A lone helical glutamate stands out among the strands and loops that form this site on a CHRD domain-containing protein from Bacteroidota. The binder is a nanobody, and numbering runs sequentially along each chain. All structures here are modeled, so every effect on binding is a prediction rather than a measurement.

Target sequence: MLCSILIISFLYFIPGWYDILVYNRIKHYSVMSNTCRTTGIGMILIFGLAFFSGACKKDKKDPNPSINYKEYRLFNISGGSSVDAGSFRIDELQDGNTKITILISEPFRQDGTGFQASVNKKDSEGNELVLSNLGLVNGGSGSLVVNPVLSSGTNLPVKYNELVGPYGYYVKILNGANVQARGDIE

Starting nanobody: QVQLQESGGGLVQAGGSLRLSCAASGSTSGISSTGWYRQAPGKQRELLASINSDGRARYADSVKDRFTISRDNAKNTVYLQINSLKPEDTAVYYCNSLVRVSRLLSNSYWGQGTQVTVSS

Structure prediction before any mutation:
């Protein structure tokens, strides 16, 4: 968190006061520590004197923070066996909506490309249904953040309690026609 | 079942425009969303735009100033207008339709794709 201290001189309001402030003039350079003022610290303009206001406030509070989460593993099976390929995290937001964070492991990254990610479920006949097309995992960083997760059929938010549980959903990450990584949601 | 056929691709000069069509046939009354994707050589397929049955459209940031998705319900056809074309827009363009089976879940159907080639 960056804090800035703004010092406003009001020397032109009180001429005799100017000599006192000049004597105590301290050069303030841009190097500021994380000196923070609480949100409740305001600045009251006192006659002839103004102090900083809001220059060293806390960052704005997140209006929809994560209140719960679960982490899951991703696997690659292209070589005929299951290899750890990273992880994903599903966050419950305060409004009950869902955030998904994907991080594929470095051996499965590829700079200059993206991997299409989705949330899917198979029906009782084995057909693959789509809950959400999440977008592209960055091939270089291996990451994707989706906040909030939307149902692709409706563009409406998916609730955490509708997704996390023994409902048979999984995350699938594609490299062309091949499954780059997959992980079940339980 | 839904079948999708893309058309309207071809060779176009940089700065030009094309309108792609995604014609749906079969059990089309249940289509809830149709999206346009593209896949450039050596790249992965990416979502460009989608349009819901209620008419709401969404766009990828990379194309939102140049691309417009629209729908003609009488023809069961979704269009992608692509303007100010650049050589990096060269790709196979695919449409995908979703047919809802529940509140959250949909069946997904793809077309065969149409080639767009932008010459400089």
């Amino acid at each position: 968190m960056l804090c800035s201290i703004l010092i406003i001189s009001f020397l032109y309001f009180i001429p005799g006061w100017y000599d006192i402030l000049v004597y105590n003039r301290i050069k303030h350079y841009s190097v500021m520590s994380n000196t923070c003022r609480t949100t409740g610290i305001g600045m009251i303009l006192i006659f002839g004197l103004a102090f900083f206001s809001g220059a060293c406030k806390k960052d704005k509070k997140d209006p929809n923070p994560s209140i719960n989460y679960k982490e899951y593993r991703l696997f690659n099976i292209s070589g005929g066996s299951s290899v750890d390929a990273g992880s994903f995290r599903i966050d419950e937001l305060q409004d009950g909506n869902t955030k998904i964070t994907i991080l594929i492991s470095e051996p499965f990254r590829q700079d200059g490309t993206g991997f299409q990610a989705s949330v899917n479920k198979k029906d009782s006949e084995g057909n693959e249904l789509v809950l959400s097309n999440l977008g592209l995992v960055n091939g270089g960083s291996g990451s994707l953040v989706v906040n909030p997760v939307l149902s692709s059929g409706t563009n409406l938010p998916v609730k955490y309690n509708e997704l996390v549980g023994p409902y048979g959903y999984y995350v699938k990450i594609l490299n062309g026609a091949n499954v780059q990584a997959r992980g079940d949601i339980e | 079942q839904v079948q999708l056929q893309e058309s309207g691709g071809g060779l176009v000069q940089a700065g030009g425009s094309l309108r792609l069509s995604c014609a749906a046939s079969g059990s089309t009354s249940g289509i809830s969303s149709t999206g346009w994707y593209r896949q450039a050589p050596g790249k992965q397929r990416e979502l460009l735009a989608s349009i819901n049955s209620d008419g709401r459209a969404r766009y990828a940031d990379s194309v939102k100033d140049r691309f417009t998705i629209s729908r003609d319900n009488a023809k069961n056809t979704v269009y992608l207008q692509i303007n100010s074309l650049k050589p990096e827009d060269t790709a196979v363009y695919y449409c995908n339709s979703l047919v809802r089976v529940s509140r959250l879940l949909s069946n997904s159907y793809w077309g065969q794709g149409t080639q767009v080639t932008v010459s400089s």

At the start, CDR3 residue Arg103 forms a salt bridge with that glutamate, target Glu162. Binder Leu104 and Leu105 cover a largely hydrophobic target patch that includes Leu129, Leu131, Val158 and Tyr169, while binder Ser106 pairs backbone to backbone with target Val130. All swaps are in the binder, and each step builds on the running best.

Step 1, S32Q with L98N, scores below the starting design. In CDR1, Gln32 only grazes target Gly153, as serine did, and in CDR3, Asn98 gives up the leucine's packing against target Ser152. The binder shifts and loses the hydrogen bond from its Tyr37 to target Asn133.

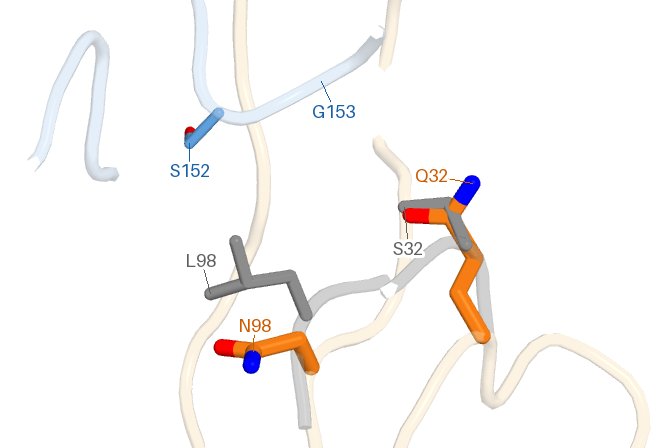
S32Q and L98N near target Ser152 and Gly153, with old side chains gray, new ones orange and target residues blue. Each close-up shows one of several predicted models, with close polar atoms joined by dashes; the description keeps to bonds found in a majority of the models.

Step 2 combines S32Y and N52S and is predicted to destabilize the complex greatly. Tyr32 hydrogen-bonds to the backbone of target Ser152, but CDR2 residue 52 loses its light contact with that loop. The pose moves, parting binder Leu98 from target Ser152, perhaps to accommodate the ring.

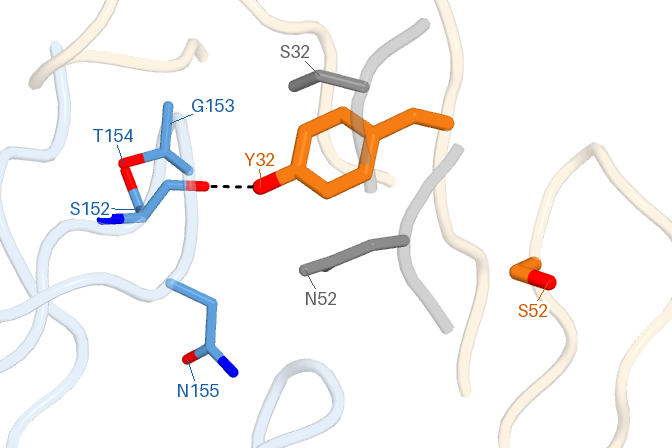
S32Y and N52S beside target residues Ser152 to Asn155.

In step 3, S53I and R103G score below the running best. Position 53 in CDR2 has no lasting contact either way, whereas Gly103 forfeits the salt bridge to target Glu162, and binder Leu104 also leaves that glutamate. The lost charge pair is the likelier cause.

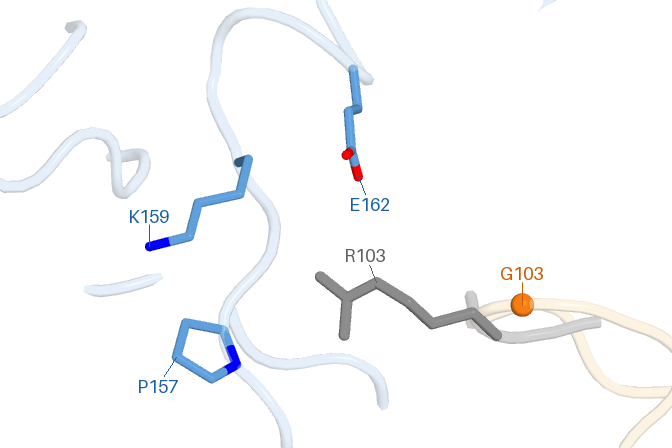
R103G with target Pro157, Lys159 and Glu162.

Step 4 introduces G30S and N107R, which are predicted to stabilize the complex. Where Asn107 only brushed target Leu129, the longer arginine lies against it and forms a salt bridge with target Asp123. The pose shifts, and binder Ser32 gains a hydrogen bond to the backbone of target Ser152. Position 30 in CDR1 stays out of steady contact, so the arginine probably matters more. Both swaps are carried forward.

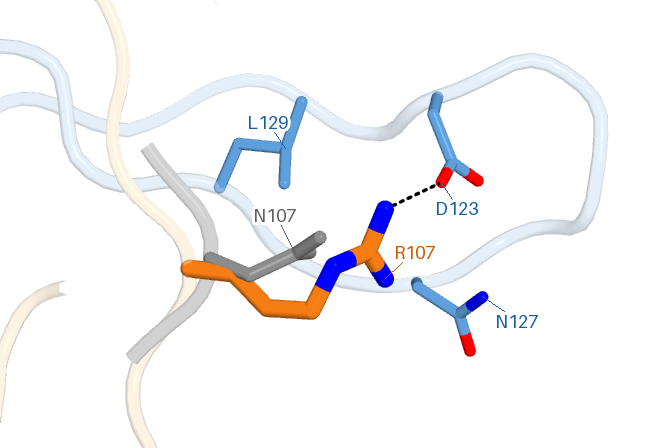
N107R with target Asp123, Asn127 and Leu129.

With R103Q and S106M, step 5 scores far below the new running best. Glutamine lacks the charge that paired with target Glu162, and methionine replaces a small serine hydrogen-bonded to target Ser152. Either could be costly, but no reliable pose emerges to show the new contacts.

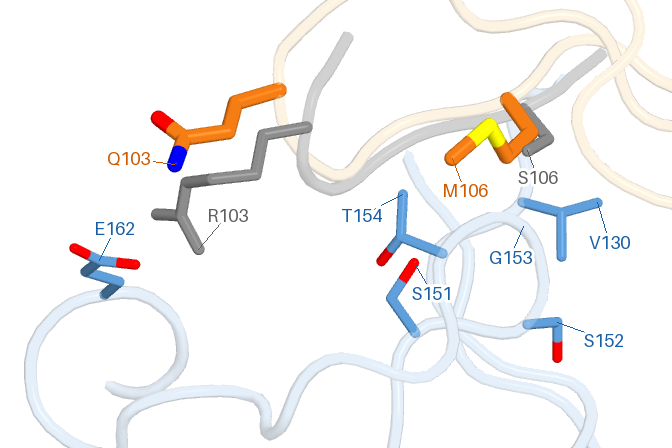
S106M and R103Q with target Val130, Ser152, Thr154 and Glu162.

Step 6, S32R plus N52Y, is predicted to destabilize the complex. Arg32 bonds to the target backbone at Gly153 and Thr154 instead of Ser152, while Tyr52 finds no steady partner. Binder Arg100 loses its own bond to target Gly153, suggesting that the arginines compete.

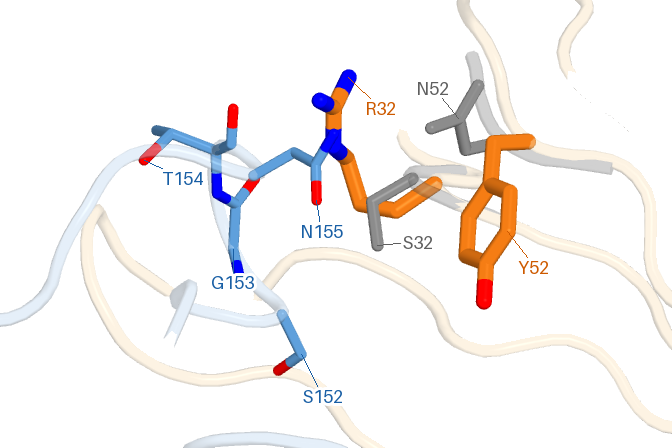
S32R and N52Y beside target residues Ser152 to Asn155.

R103P and R107N, in step 7, score far below the running best. The binder cannot be placed with confidence. The swaps remove the charges facing target Glu162 and Asp123, and proline may also distort a stretch of backbone that bonded to target Ser151 and Thr154.

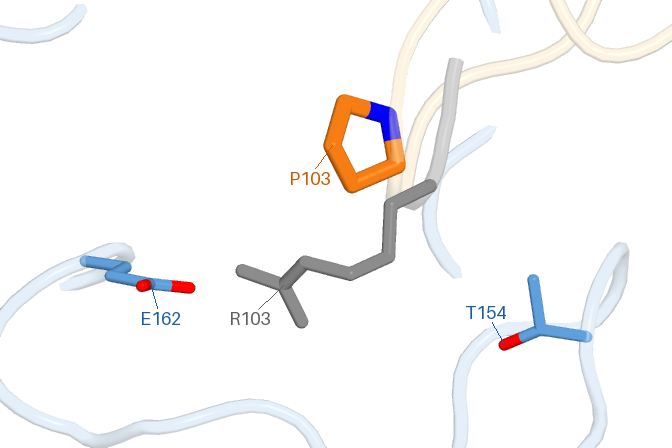
R103P with target Thr154 and Glu162.

Step 8 pairs R58I with R107N and scores below the running best. Neither residue at CDR2 position 58 engages the target steadily. Asn107 loses the salt bridge to target Asp123 and most of the contact with target Leu129, which supports a role for the arginine.

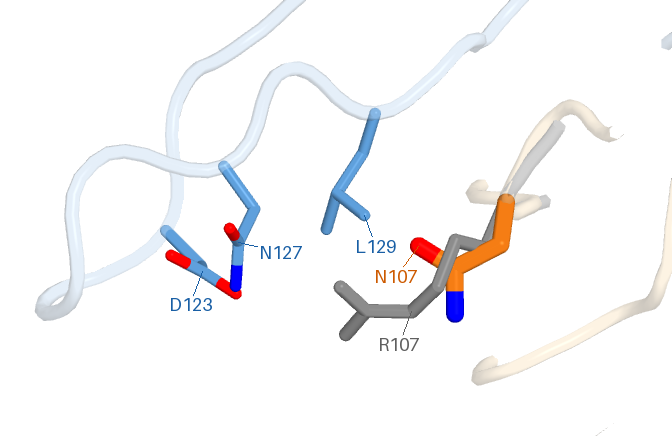
R107N with target Asp123, Asn127 and Leu129.

In step 9, L104F and R107G are predicted to destabilize the complex severely. Glycine cannot pair with target Asp123, and phenylalanine may be too bulky for the leucine's place among target Leu131, Val158 and Glu162. Without a dependable pose, this remains conjecture.

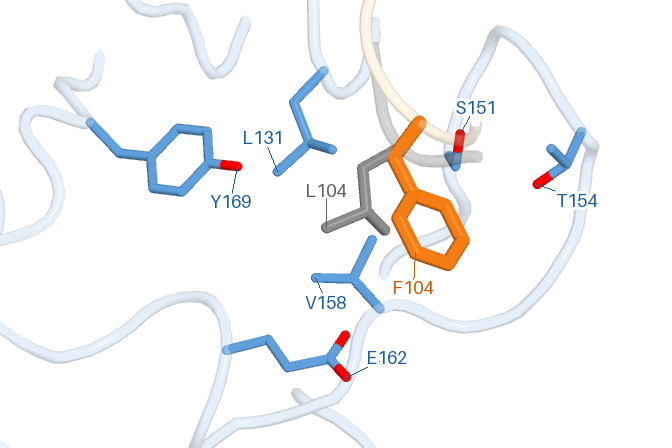
L104F among target Leu131, Val158, Glu162 and Tyr169.

Step 10 makes L98F and L104N, scoring below the running best. Phe98 extends its packing from target Val130 to Asn133 and Ser152. Polar Asn104, however, leaves target Val158 and Glu162 for Ser151, and binder Arg103 loses backbone bonds to the target loop, losses that may outweigh the added packing.

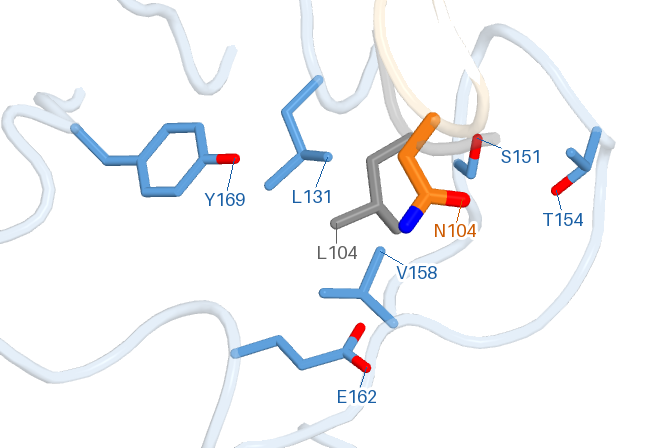
L104N among target Leu131, Ser151, Val158 and Glu162.

A large destabilization is predicted for R100Y with R103L, step 11. Tyr100 loses the arginine's hold on target Gly153. Leu103 rests against target Leu156 but cannot form a salt bridge with Glu162, and the pose shifts. Hydrophobic contact appears a poor substitute for charge here.

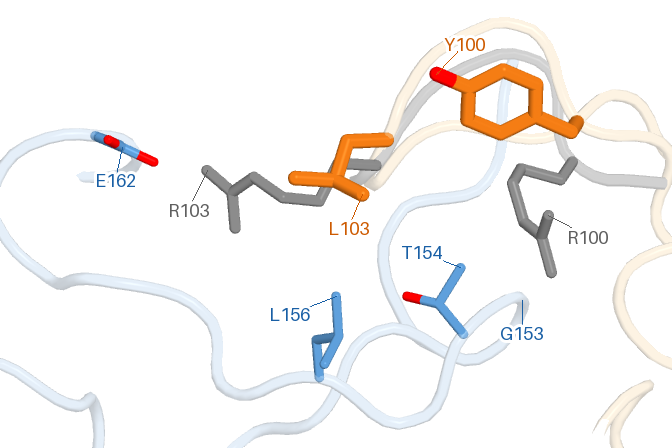
R103L and R100Y with target Gly153, Thr154, Leu156 and Glu162.

Step 12, R58L with S106A, scores above the running best. Leu58 settles against target Gly135 and Leu136, a nonpolar surface the arginine did not engage. Ala106 sheds the serine's hydrogen bonds to target Ser152 but still fits against it and keeps the backbone pairing with target Val130. Binder Leu104 gains a backbone bond to target Gly153 while leaving Leu131. Either swap may account for the gain, and both are kept.

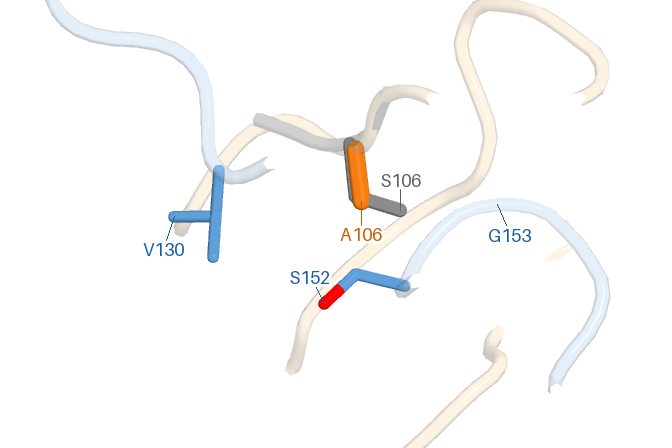
S106A with target Val130, Ser152 and Gly153.

In step 13, R103Q and A106Q score far below this running best. Gln103 loses both the salt bridge and the backbone bonds to target Ser151 and Thr154. Gln106 still pairs with target Val130 but no longer rests on Ser152. The binder shifts, consistent with a loosened CDR3.

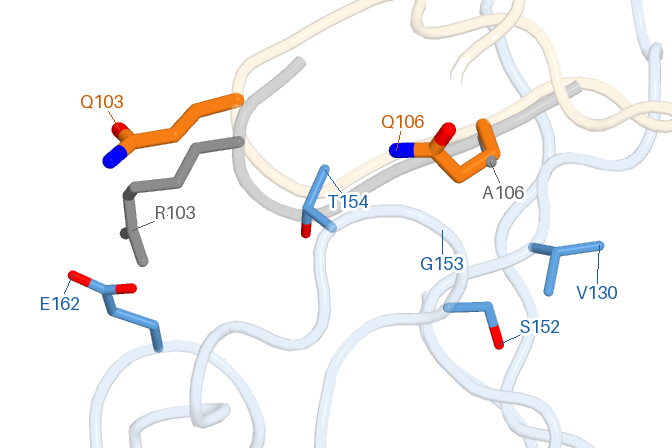
A106Q and R103Q with target Val130, Ser152, Thr154 and Glu162.

Step 14, N52D with R100S, leaves predicted stability about unchanged, and the swaps are not retained. Asp52 largely withdraws from target Asn155, while Ser100 keeps contact with target Gly153 and hydrogen-bonds to its backbone. Position 100 seems not to need a charge, although opposing effects could cancel.

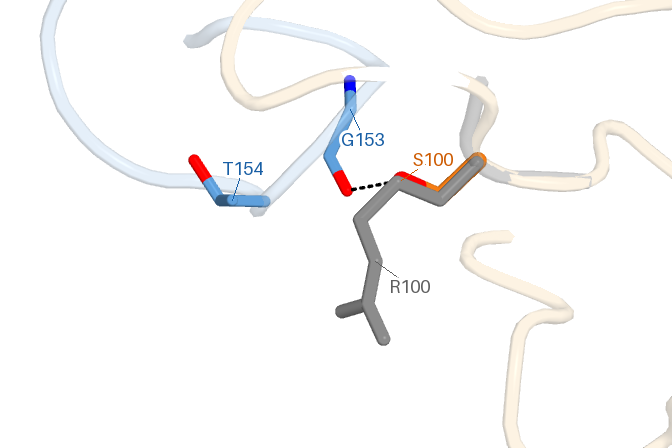
R100S beside target Gly153 and Thr154.

L58K and L105W, in step 15, are predicted to destabilize the complex. Trp105 spreads beyond target Leu129 and Leu131 to neighbors including Lys121 and Tyr169, but Lys58 loses the packing on target Gly135 and Leu136. Broader contact at 105 either fails to compensate or is itself unfavorable.

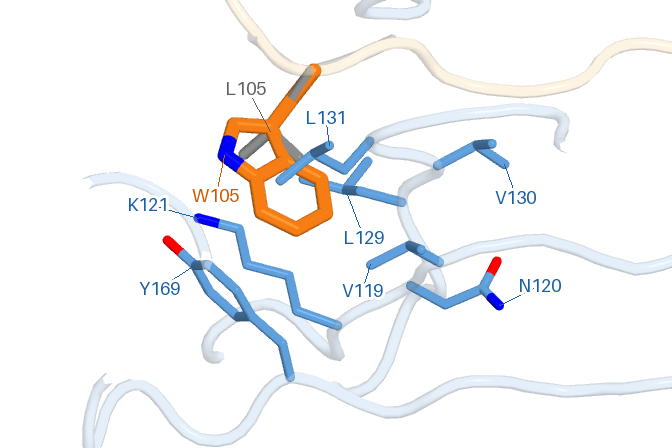
L105W among target Lys121, Leu129, Leu131 and Tyr169.

Step 16 combines S32R and L105Y and scores far below the running best. Tyr105 keeps the leucine's contacts and hydrogen-bonds to target Tyr169. Arg32 trades bonds with target Ser152 and Asn155 for Gly153, and binder Ser53 and Tyr37 lose theirs to target Asn155 and Gln116, respectively. As in step 6, a large residue at 32 may be disruptive.

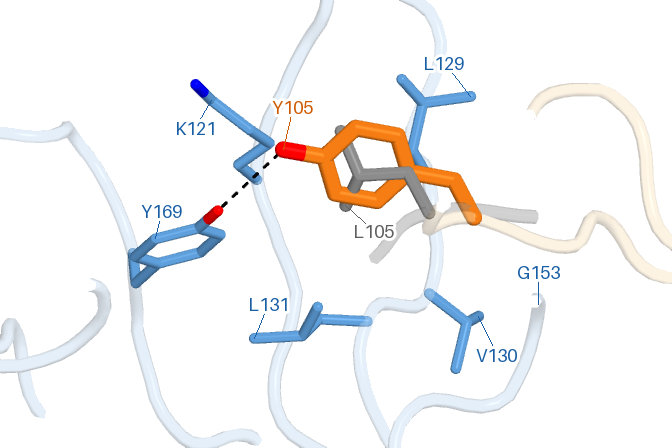
L105Y among target Lys121, Leu129, Leu131 and Tyr169.

In step 17, N52T and L105R are predicted to stabilize the complex. Thr52 lies against target Asn155, as asparagine did. Arg105 preserves the packing on target Leu129 and Leu131 and adds packing and a hydrogen bond with Tyr169, which may offset the nearby like charge of target Lys121. Neither swap is tested alone, and both are carried forward.

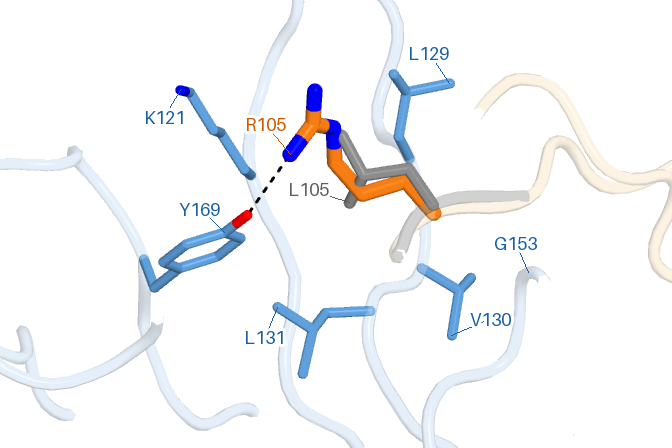
L105R among target Lys121, Leu129, Leu131 and Tyr169.

Step 18, R56M with R103H, scores far below the running best and yields no trustworthy pose. In CDR2, Arg56 only skimmed target Leu150 and Asn155, so the likelier cause is histidine, which is shorter than arginine and mostly uncharged, opposite target Glu162.

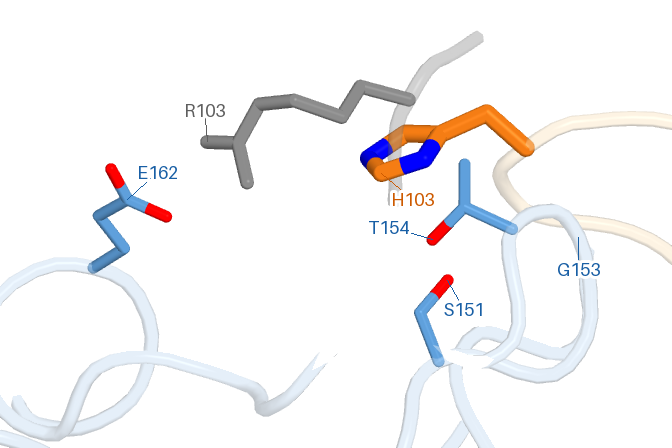
R103H with target Ser151, Gly153, Thr154 and Glu162.

The best design overall comes from step 17 and scores far above the start. It carries G30S, N52T, R58L, L105R, S106A and N107R, and its interface is modeled with confidence.

Final nanobody: QVQLQESGGGLVQAGGSLRLSCAASGSTSSISSTGWYRQAPGKQRELLASITSDGRALYADSVKDRFTISRDNAKNTVYLQINSLKPEDTAVYYCNSLVRVSRLRARSYWGQGTQVTVSS

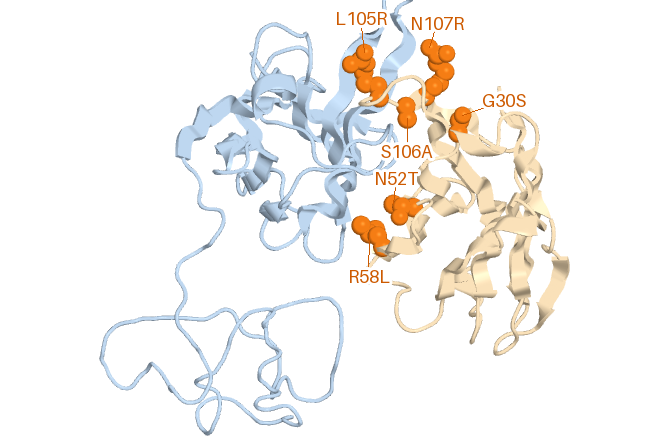
The final complex, with the target pale blue, the binder pale orange and side chains that differ from the start as orange spheres.

The predictions favor a CDR3 with arginines at 103 and 107, facing target Glu162 and Asp123. Between them, they favor leucine at 104 against target Val158, a long side chain with a polar tip at 105 across target Leu129, Leu131 and Tyr169, and a small residue at 106 whose backbone pairs with target Val130. Support comes from binder Leu58 on target Leu136, binder Leu98 on target Val130, and small polar residues at 32 and 52 along the target loop from Ser152 to Asn155.

Because the swaps come in pairs, these preferences are inferences. The predictions argue against replacing Arg103, Arg107 or Leu104, and against adding bulk at 32 or 106. Designs with aromatic rings at 98 or 105 also score lower, even though those rings touch more of the target.